Recognition of a Marinomonas protein-tyrosine-phosphatase by a helical minibinder

A surface that mixes small hydrocarbon side chains with charged ones poses a chemical problem: a partner must cover the former without stranding the latter away from water. This site on a Marinomonas protein-tyrosine-phosphatase was such a surface, formed mainly by a helix and its flanking loops. All structures and binding effects described here came from computation, not measurement.

Target sequence: MLSILFICSGNTCRSPMAEAVTKSWLSTNFRTHEMKVSSAGTHATPNSPASPEAVIALAKHNIPYEGKSQLLSAELLKEQDIILVMTKEHLRHTQELIAQNKVVKNQTVLTLHPEQDIPDPLGKGQQLYDKIANEFMVLIPSRLQPYLTESA

Starting binder, 68 residues: MESEKERIEKRFRELIEYVKELVKSGDYSKEQIEFIFEAILRYMKSHDGDFKDLIDELEEIEDDYFNQ

Modelled complex:
């Protein structure tokens, strides 16, 4: 079983949506035994609910989410096999935390979108949350499919 | 302090109006609308302070939707 961690800043907008989409995708494909999925924020206030816009965007895809925010830590990182971040700035922050705490693991640390940062939708309206969720429905299977075991 | 409460009330009213638009559109199933009501209610109830009137308003809209 691989441990997957999605990272953004507050863990109330982007990474909750990524976590929820991934869990739904794994469930729909009967693969929940292959991956454990969580999310965290580089500057999260712990135990905050996801923004309503994030949950609304997910609900439009029939995906529930009731998680609470958590702050990214070295302890959390030590548990992860694959770490997917929303922006290049998140990537640098995460890599610094790994290096400073000497996390010794064969980890994959990547930006979720290979070509561009995922924009911060906070305060920018429901349409941007919807766009990001729609993009995650395609992007996440594409990024994670290589880590699934092959079907017989 | 009152300005913070006013900001929260404005945001709650925006969410209430948004869900009214989603219901009116007819574009979403009862299950999708249920998730949306639950999410907005959970968000509103997570705030310290007295927002009972707005929470009651949203709960009434929810009841009307599912009993109509």
């Amino acid at each position: 079983m691989l441990s997957i961690l999605f990272i953004c800043s507050g863990n109330t907008c982007r990474s909750p949506m990524a976590e929820a989409v991934t869990k739904s995708w794994l469930s729909t494909n009967f693969r929940t035994h292959e991956m454990k999925v969580s999310s965290a924020g580089t500057h999260a206030t712990p135990n905050s609910p996801a923004s309503p816009e994030a949950v609304i965007a997910l609900a439009k895809h029939n995906i529930p989410y009731e998680g609470k925010s958590q702050l990214l830590s070295a302890e959390l990182l030590k548990e992860q096999d694959i770490i997917l971040v929303m922006t290049k700035e998140h990537l640098r922050h995460t890599q610094e935390l790994i290096a400073q705490n000497k996390v010794v693991k064969n980890q994959t640390v990547l930006t979720l979108h290979p070509e561009q940062d995922i924009p911060d939708p906070l305060g920018k309206g429901q349409q941007l949350y919807d766009k990001i969720a729609n993009e995650f429905m395609v992007l996440i299977p594409s990024r994670l499919q290589p880590y699934l075991t092959e079907s017989a | 302090m009152e300005s913070e409460k006013e900001r929260i009330e404005k945001r709650f009213r925006e969410l209430i109006e948004y869900v009214k638009e989603l219901v009116k559109s007819g574009d979403y199933s009862k299950e999708q609308i249920e998730f949306i009501f639950e999410a907005i209610l959970r968000y509103m109830k997570s705030h310290d302070g007295d927002f009972k009137d707005l929470i009651d308003e949203l709960e009434e809209i929810e009841d009307d939707y599912f009993n109509q």

The binder faced the site with two helices and their connecting loop. Each variant was compared with the parent sequence, meaning the best design up to that point.

1. L22M altered a leucine in the binder's first helix that grazed target Ile56 and Lys60. Introduced into the binder, it compromised the predicted affinity. Methionine retained only a faint contact with Lys60, and its greater flexibility may have made it a poorer fit than branched leucine.

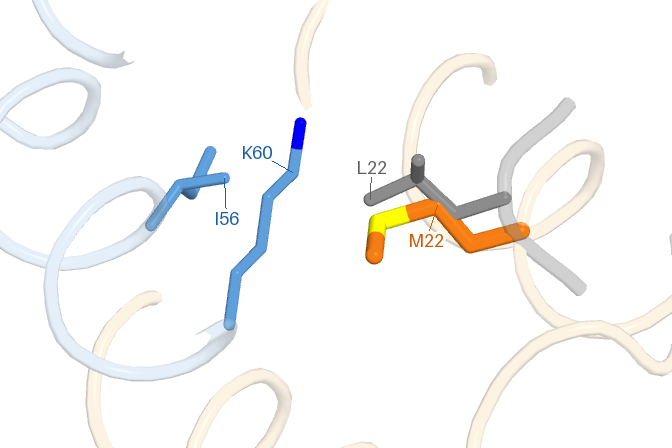
L22M beside target Ile56 and Lys60, with the old side chain gray, the new one orange and target residues blue. Only one of the repeated predictions is pictured each time, with dashes for its possible hydrogen bonds; a bond that most other predictions lack is treated as absent in the text.

2. R11F replaced a first-helix arginine that formed a salt bridge with target Glu53. The R11F form was predicted to perform far worse than the parent sequence. Phenylalanine lay against target Pro52 but offered Glu53 no polar partner, a likely cost, and contacts with target Ile56, Asn62 and Gln126 were lost elsewhere.

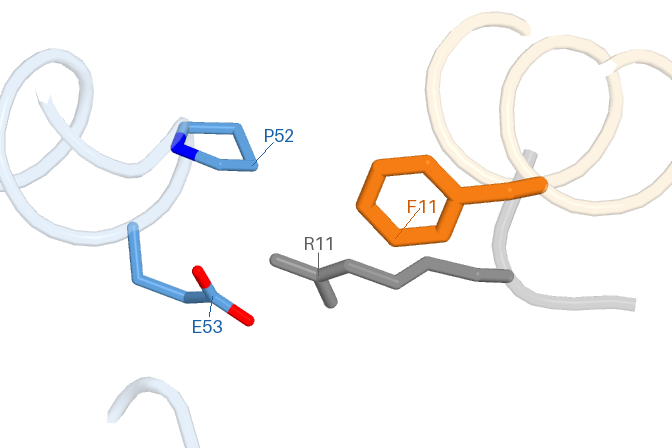
R11F with target Pro52 and Glu53.

3. Q32Y changed a second-helix glutamine that hydrogen-bonded to the backbone of target Lys60 and touched Asn62. It made the binder a far poorer predicted partner for the target. The complex could not be modelled reliably, so crowding by the larger ring was only a conjecture.

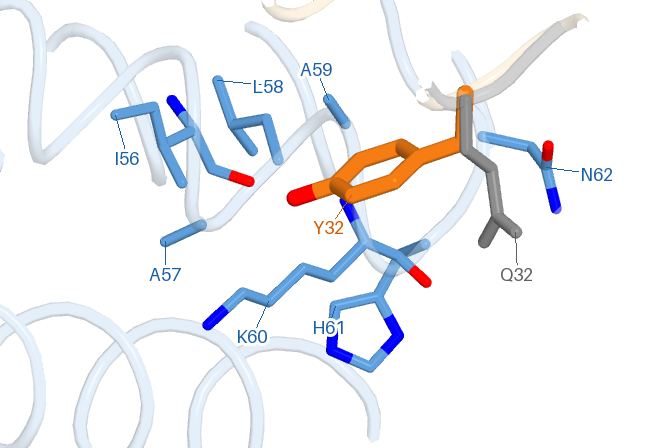
Q32Y laid onto the earlier design's pose, with target residues Ile56 through Asn62.

4. Q32E exchanged the same glutamine, next to target Lys60 and Asn62, for its acidic counterpart. The mutation was expected to be strongly detrimental to binding. Again no dependable binding geometry emerged. Glutamate matches glutamine in size but cannot donate a hydrogen bond to a backbone carbonyl, which suggested that polar character mattered here.

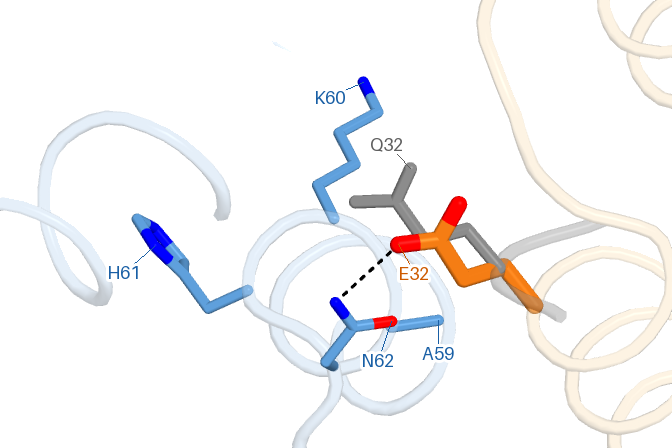
Q32E with target Ala59, Lys60, His61 and Asn62.

5. Y18L removed a first-helix tyrosine that contacted target Ile56 and Gln126 and hydrogen-bonded to Lys60. Under Y18L, predicted binding was essentially unaffected. Leucine kept only the Ile56 contact, and binder Arg42 lost its salt bridge to target Glu66. Those polar interactions apparently added little, perhaps because water competed for them. The parent sequence was retained.

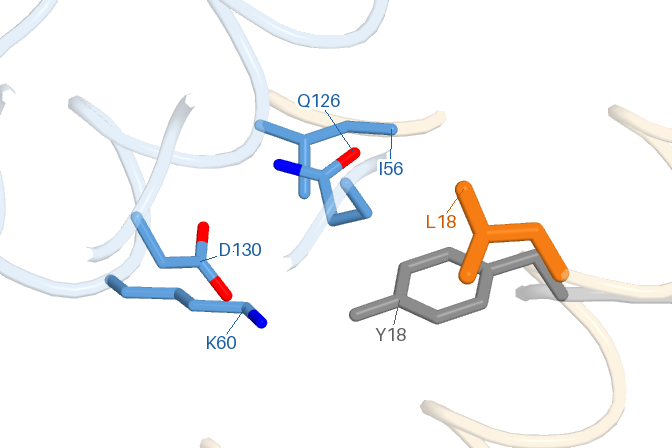
Y18L with target Ile56, Lys60, Gln126 and Asp130.

6. Y43V shrank a second-helix tyrosine that rested on target Pro52. The mutation gave a lower computed affinity. Valine still reached Pro52, but the binder shifted, gaining some contacts while losing both hydrogen bonds to target Lys60 and the contact of its Tyr18 with target Ile56. A broad ring against the proline may have helped to set the binder's orientation.

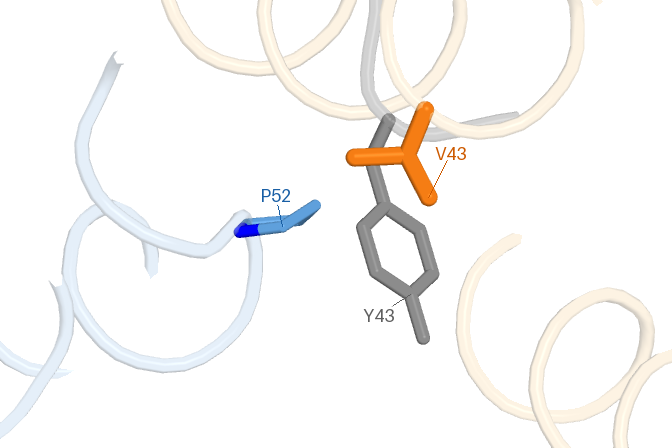
Y43V with target Pro52, the old binder laid onto the new pose.

7. Y28Q replaced the tyrosine in the binder's loop that leaned on target Lys60. This form performed worse than the parent sequence in the predictions. Glutamine still met Lys60, although binder Gln32 parted from target Asn62. A polar amide was probably a poorer cover for the hydrocarbon stem of the lysine.

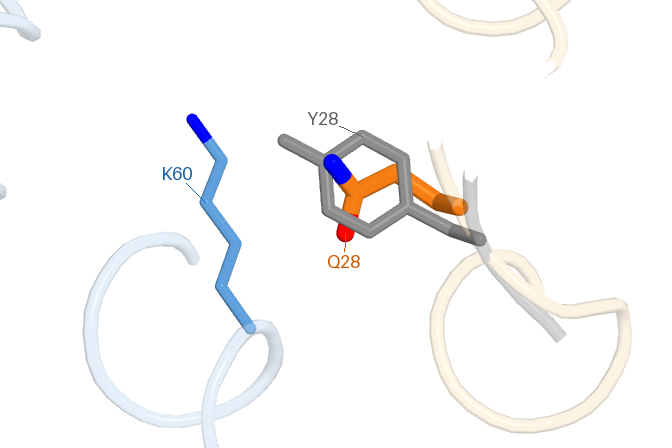
Y28Q with target Lys60.

8. Q32H put an imidazole in place of the amide that bonded to the backbone of target Lys60. Relative to the parent sequence, it made a far poorer predicted binder. No trustworthy pose was obtained. Since histidine can donate a hydrogen bond, the results at this position hinted that glutamine's reach and flexibility mattered along with its polarity.

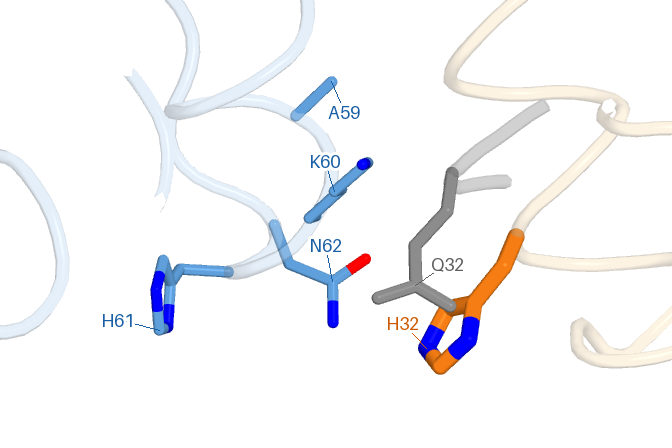
Q32H with target Ala59, Lys60, His61 and Asn62.

9. F35W enlarged a second-helix phenylalanine that lay over target Ala59 and Asn62. The mutation was predicted to be highly beneficial for binding. Tryptophan kept both contacts and extended along the target loop to Ile63 and Pro64. The added coverage probably outweighed the loss of binder Gln32's hydrogen bond to the Lys60 backbone and binder Arg42's salt bridge to Glu66. This variant became the parent sequence.

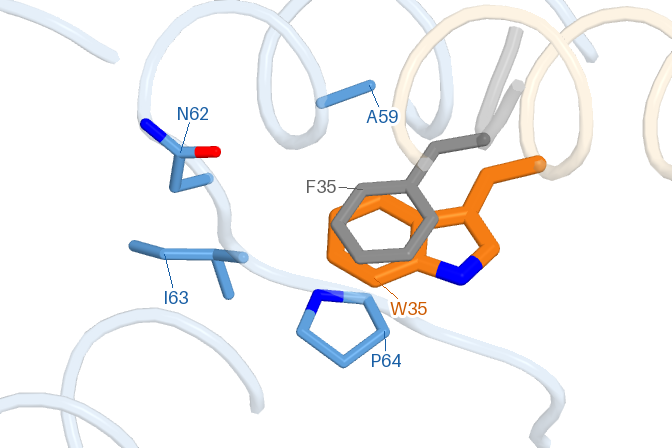
F35W with target Ala59, Asn62, Ile63 and Pro64.

10. Y43W widened the binder's ring over target Pro52. Under Y43W, modelled binding was about the same. Tryptophan maintained that contact, and binder Arg11 gained a hydrogen bond to target Ser51. Either aromatic ring seemed sufficient to cover the proline, and tyrosine was kept.

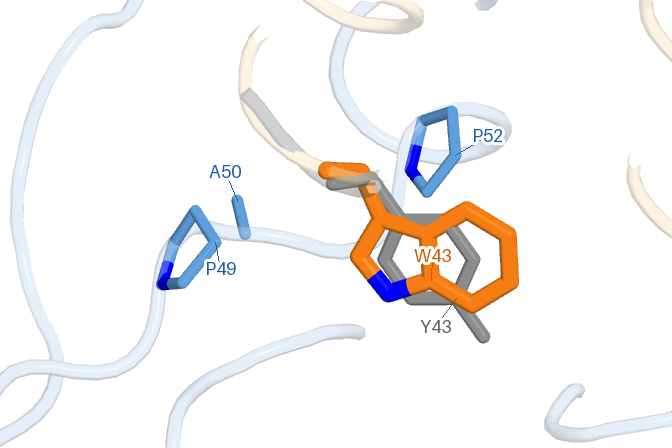
Y43W with target Pro49, Ala50 and Pro52.

11. Y28L substituted an aliphatic side chain for the loop tyrosine on target Lys60. The predicted affinity was conserved. Leucine also lay along the lysine, and binder Glu38 no longer sat near the like-charged target Glu66. Taken with Y28Q, this suggested a need for nonpolar surface rather than a ring as such. The mutation was not carried forward.

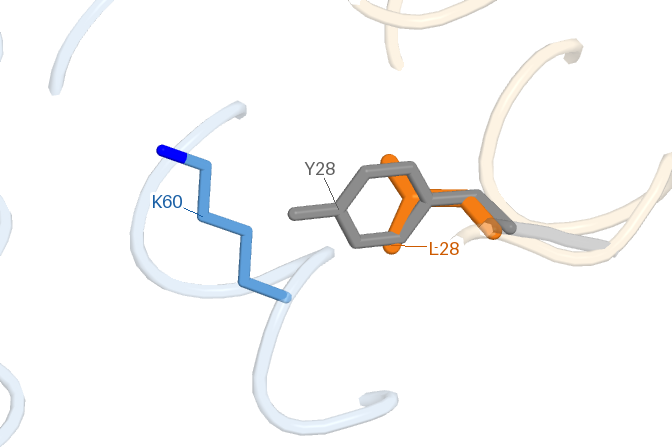
Y28L with target Lys60.

12. R11Y replaced the binder arginine paired with target Glu53. The R11Y form was computed to perform better than the parent sequence. Tyrosine both hydrogen-bonded to Glu53 and rested against it. Its hydroxyl plausibly supplied the polar partner that phenylalanine had lacked, although R11F had been tested without Trp35. R11Y/F35W became the parent sequence.

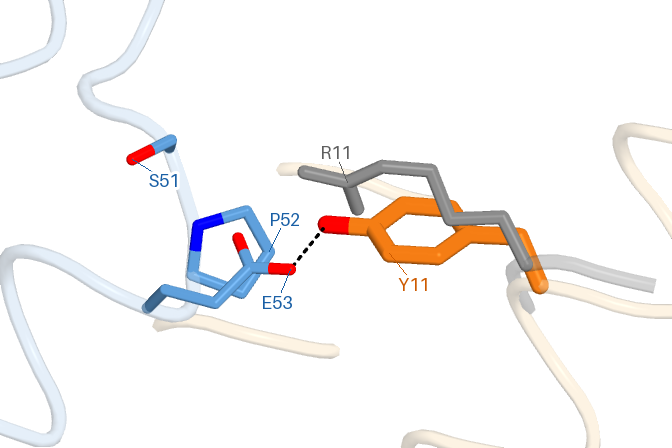
R11Y with target Ser51, Pro52 and Glu53.

13. A39G deleted a second-helix methyl group that touched target Val55. It yielded an equivalent predicted binder. Glycine only skimmed Val55, while binder Tyr11 gained a contact with target Pro52, possibly in compensation. Alanine stayed in the parent sequence.

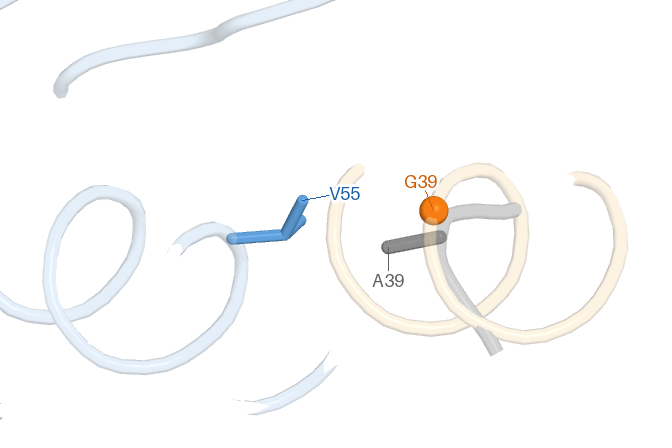
A39G with target Val55.

14. Y11W enlarged the binder tyrosine that touched and hydrogen-bonded to target Glu53. The mutation was expected to be severely detrimental to binding. Tryptophan preserved both interactions and reached target Pro52, and further contacts appeared elsewhere, so the contacts did not explain the decline. A hydrogen bond alone seemed insufficient, and the indole may have been too bulky.

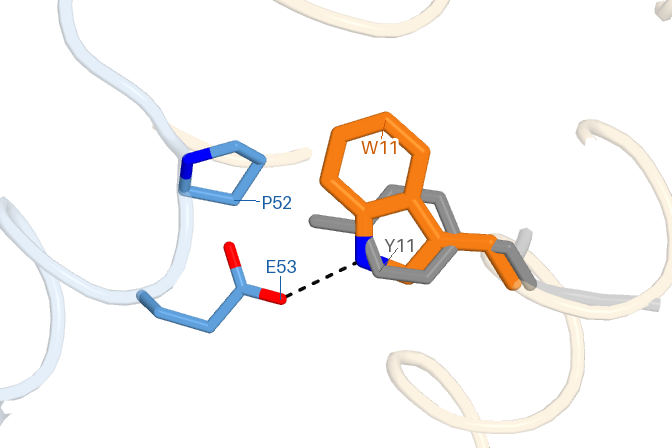
Y11W with target Pro52 and Glu53.

15. Y18R placed a positive charge where the binder's tyrosine met target Ile56, Lys60 and Gln126. Under Y18R, predicted binding hardly changed. Arginine kept the Gln126 contact and traded the others for a salt bridge with target Glu53. As with leucine, the position appeared tolerant, and tyrosine remained.

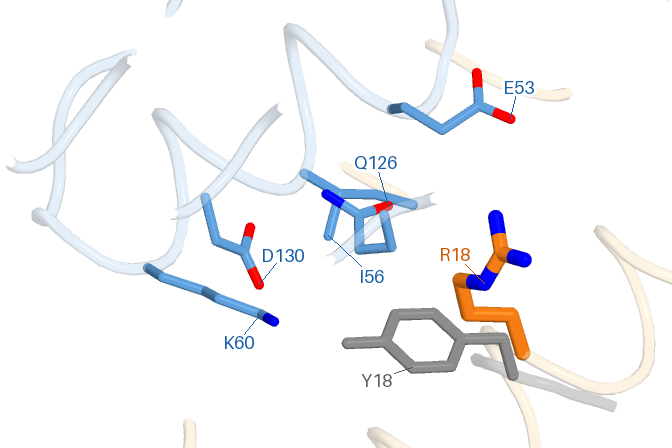
Y18R with target Glu53, Ile56, Lys60, Gln126 and Asp130.

16. R42V shortened a second-helix arginine that, in the parent sequence, touched target Glu66 and hydrogen-bonded to the backbone of Tyr65. The computed affinity was conserved. Valine gave up both interactions and met target Pro49 instead, apparently an even exchange. The mutation was not adopted.

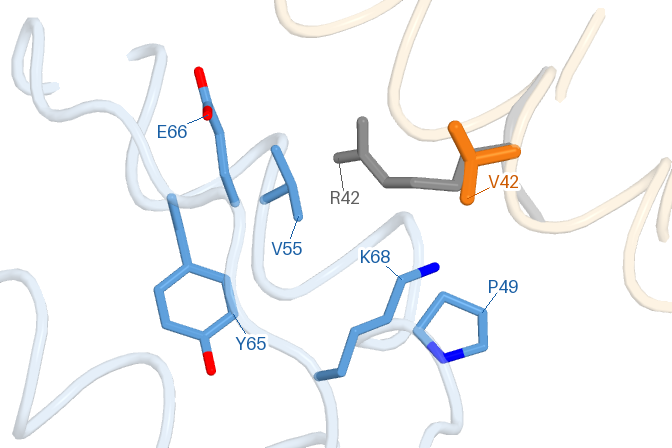
R42V with target Pro49, Val55, Tyr65, Glu66 and Lys68.

The best design overall was R11Y/F35W, which had a confidently modelled interface and was predicted to bind far better than the starting binder.

Final sequence: MESEKERIEKYFRELIEYVKELVKSGDYSKEQIEWIFEAILRYMKSHDGDFKDLIDELEEIEDDYFNQ

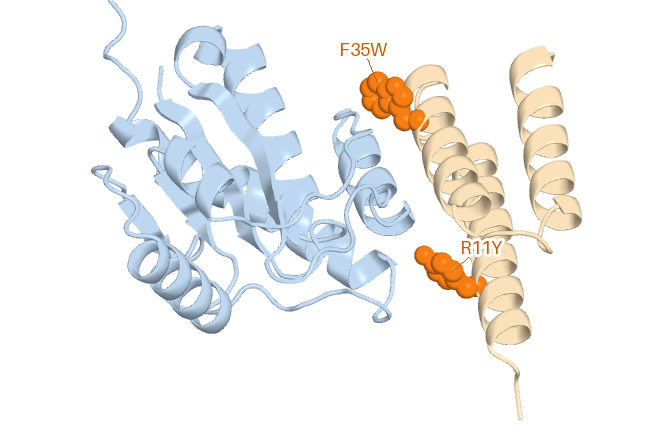
The whole final complex, with the target pale blue, the binder pale orange and the side chains that differ from the start as orange spheres.

The predictions favored tryptophan at binder position 35, spanning target Ala59 and the Asn62 to Pro64 loop, and tyrosine at 11, offering target Glu53 both a ring and a hydroxyl. They also favored an aromatic ring at 43 over target Pro52, tyrosine or leucine at 28 along target Lys60, and leucine over methionine at 22. Glutamine was preferred at 32, where it finally hydrogen-bonded to the backbone of target Ala59. Binder Leu15 and Ile36 covered the target helix but were never varied, while positions 18, 39 and 42 tolerated the mutations tried.

The choices to avoid, by these predictions, were phenylalanine or tryptophan at 11, glutamine at 28, valine at 43, and tyrosine, glutamate or histidine at 32. Overall, the models favored well-fitted nonpolar coverage with a few well-placed hydrogen bonds, and the final design needed no salt bridge to the target.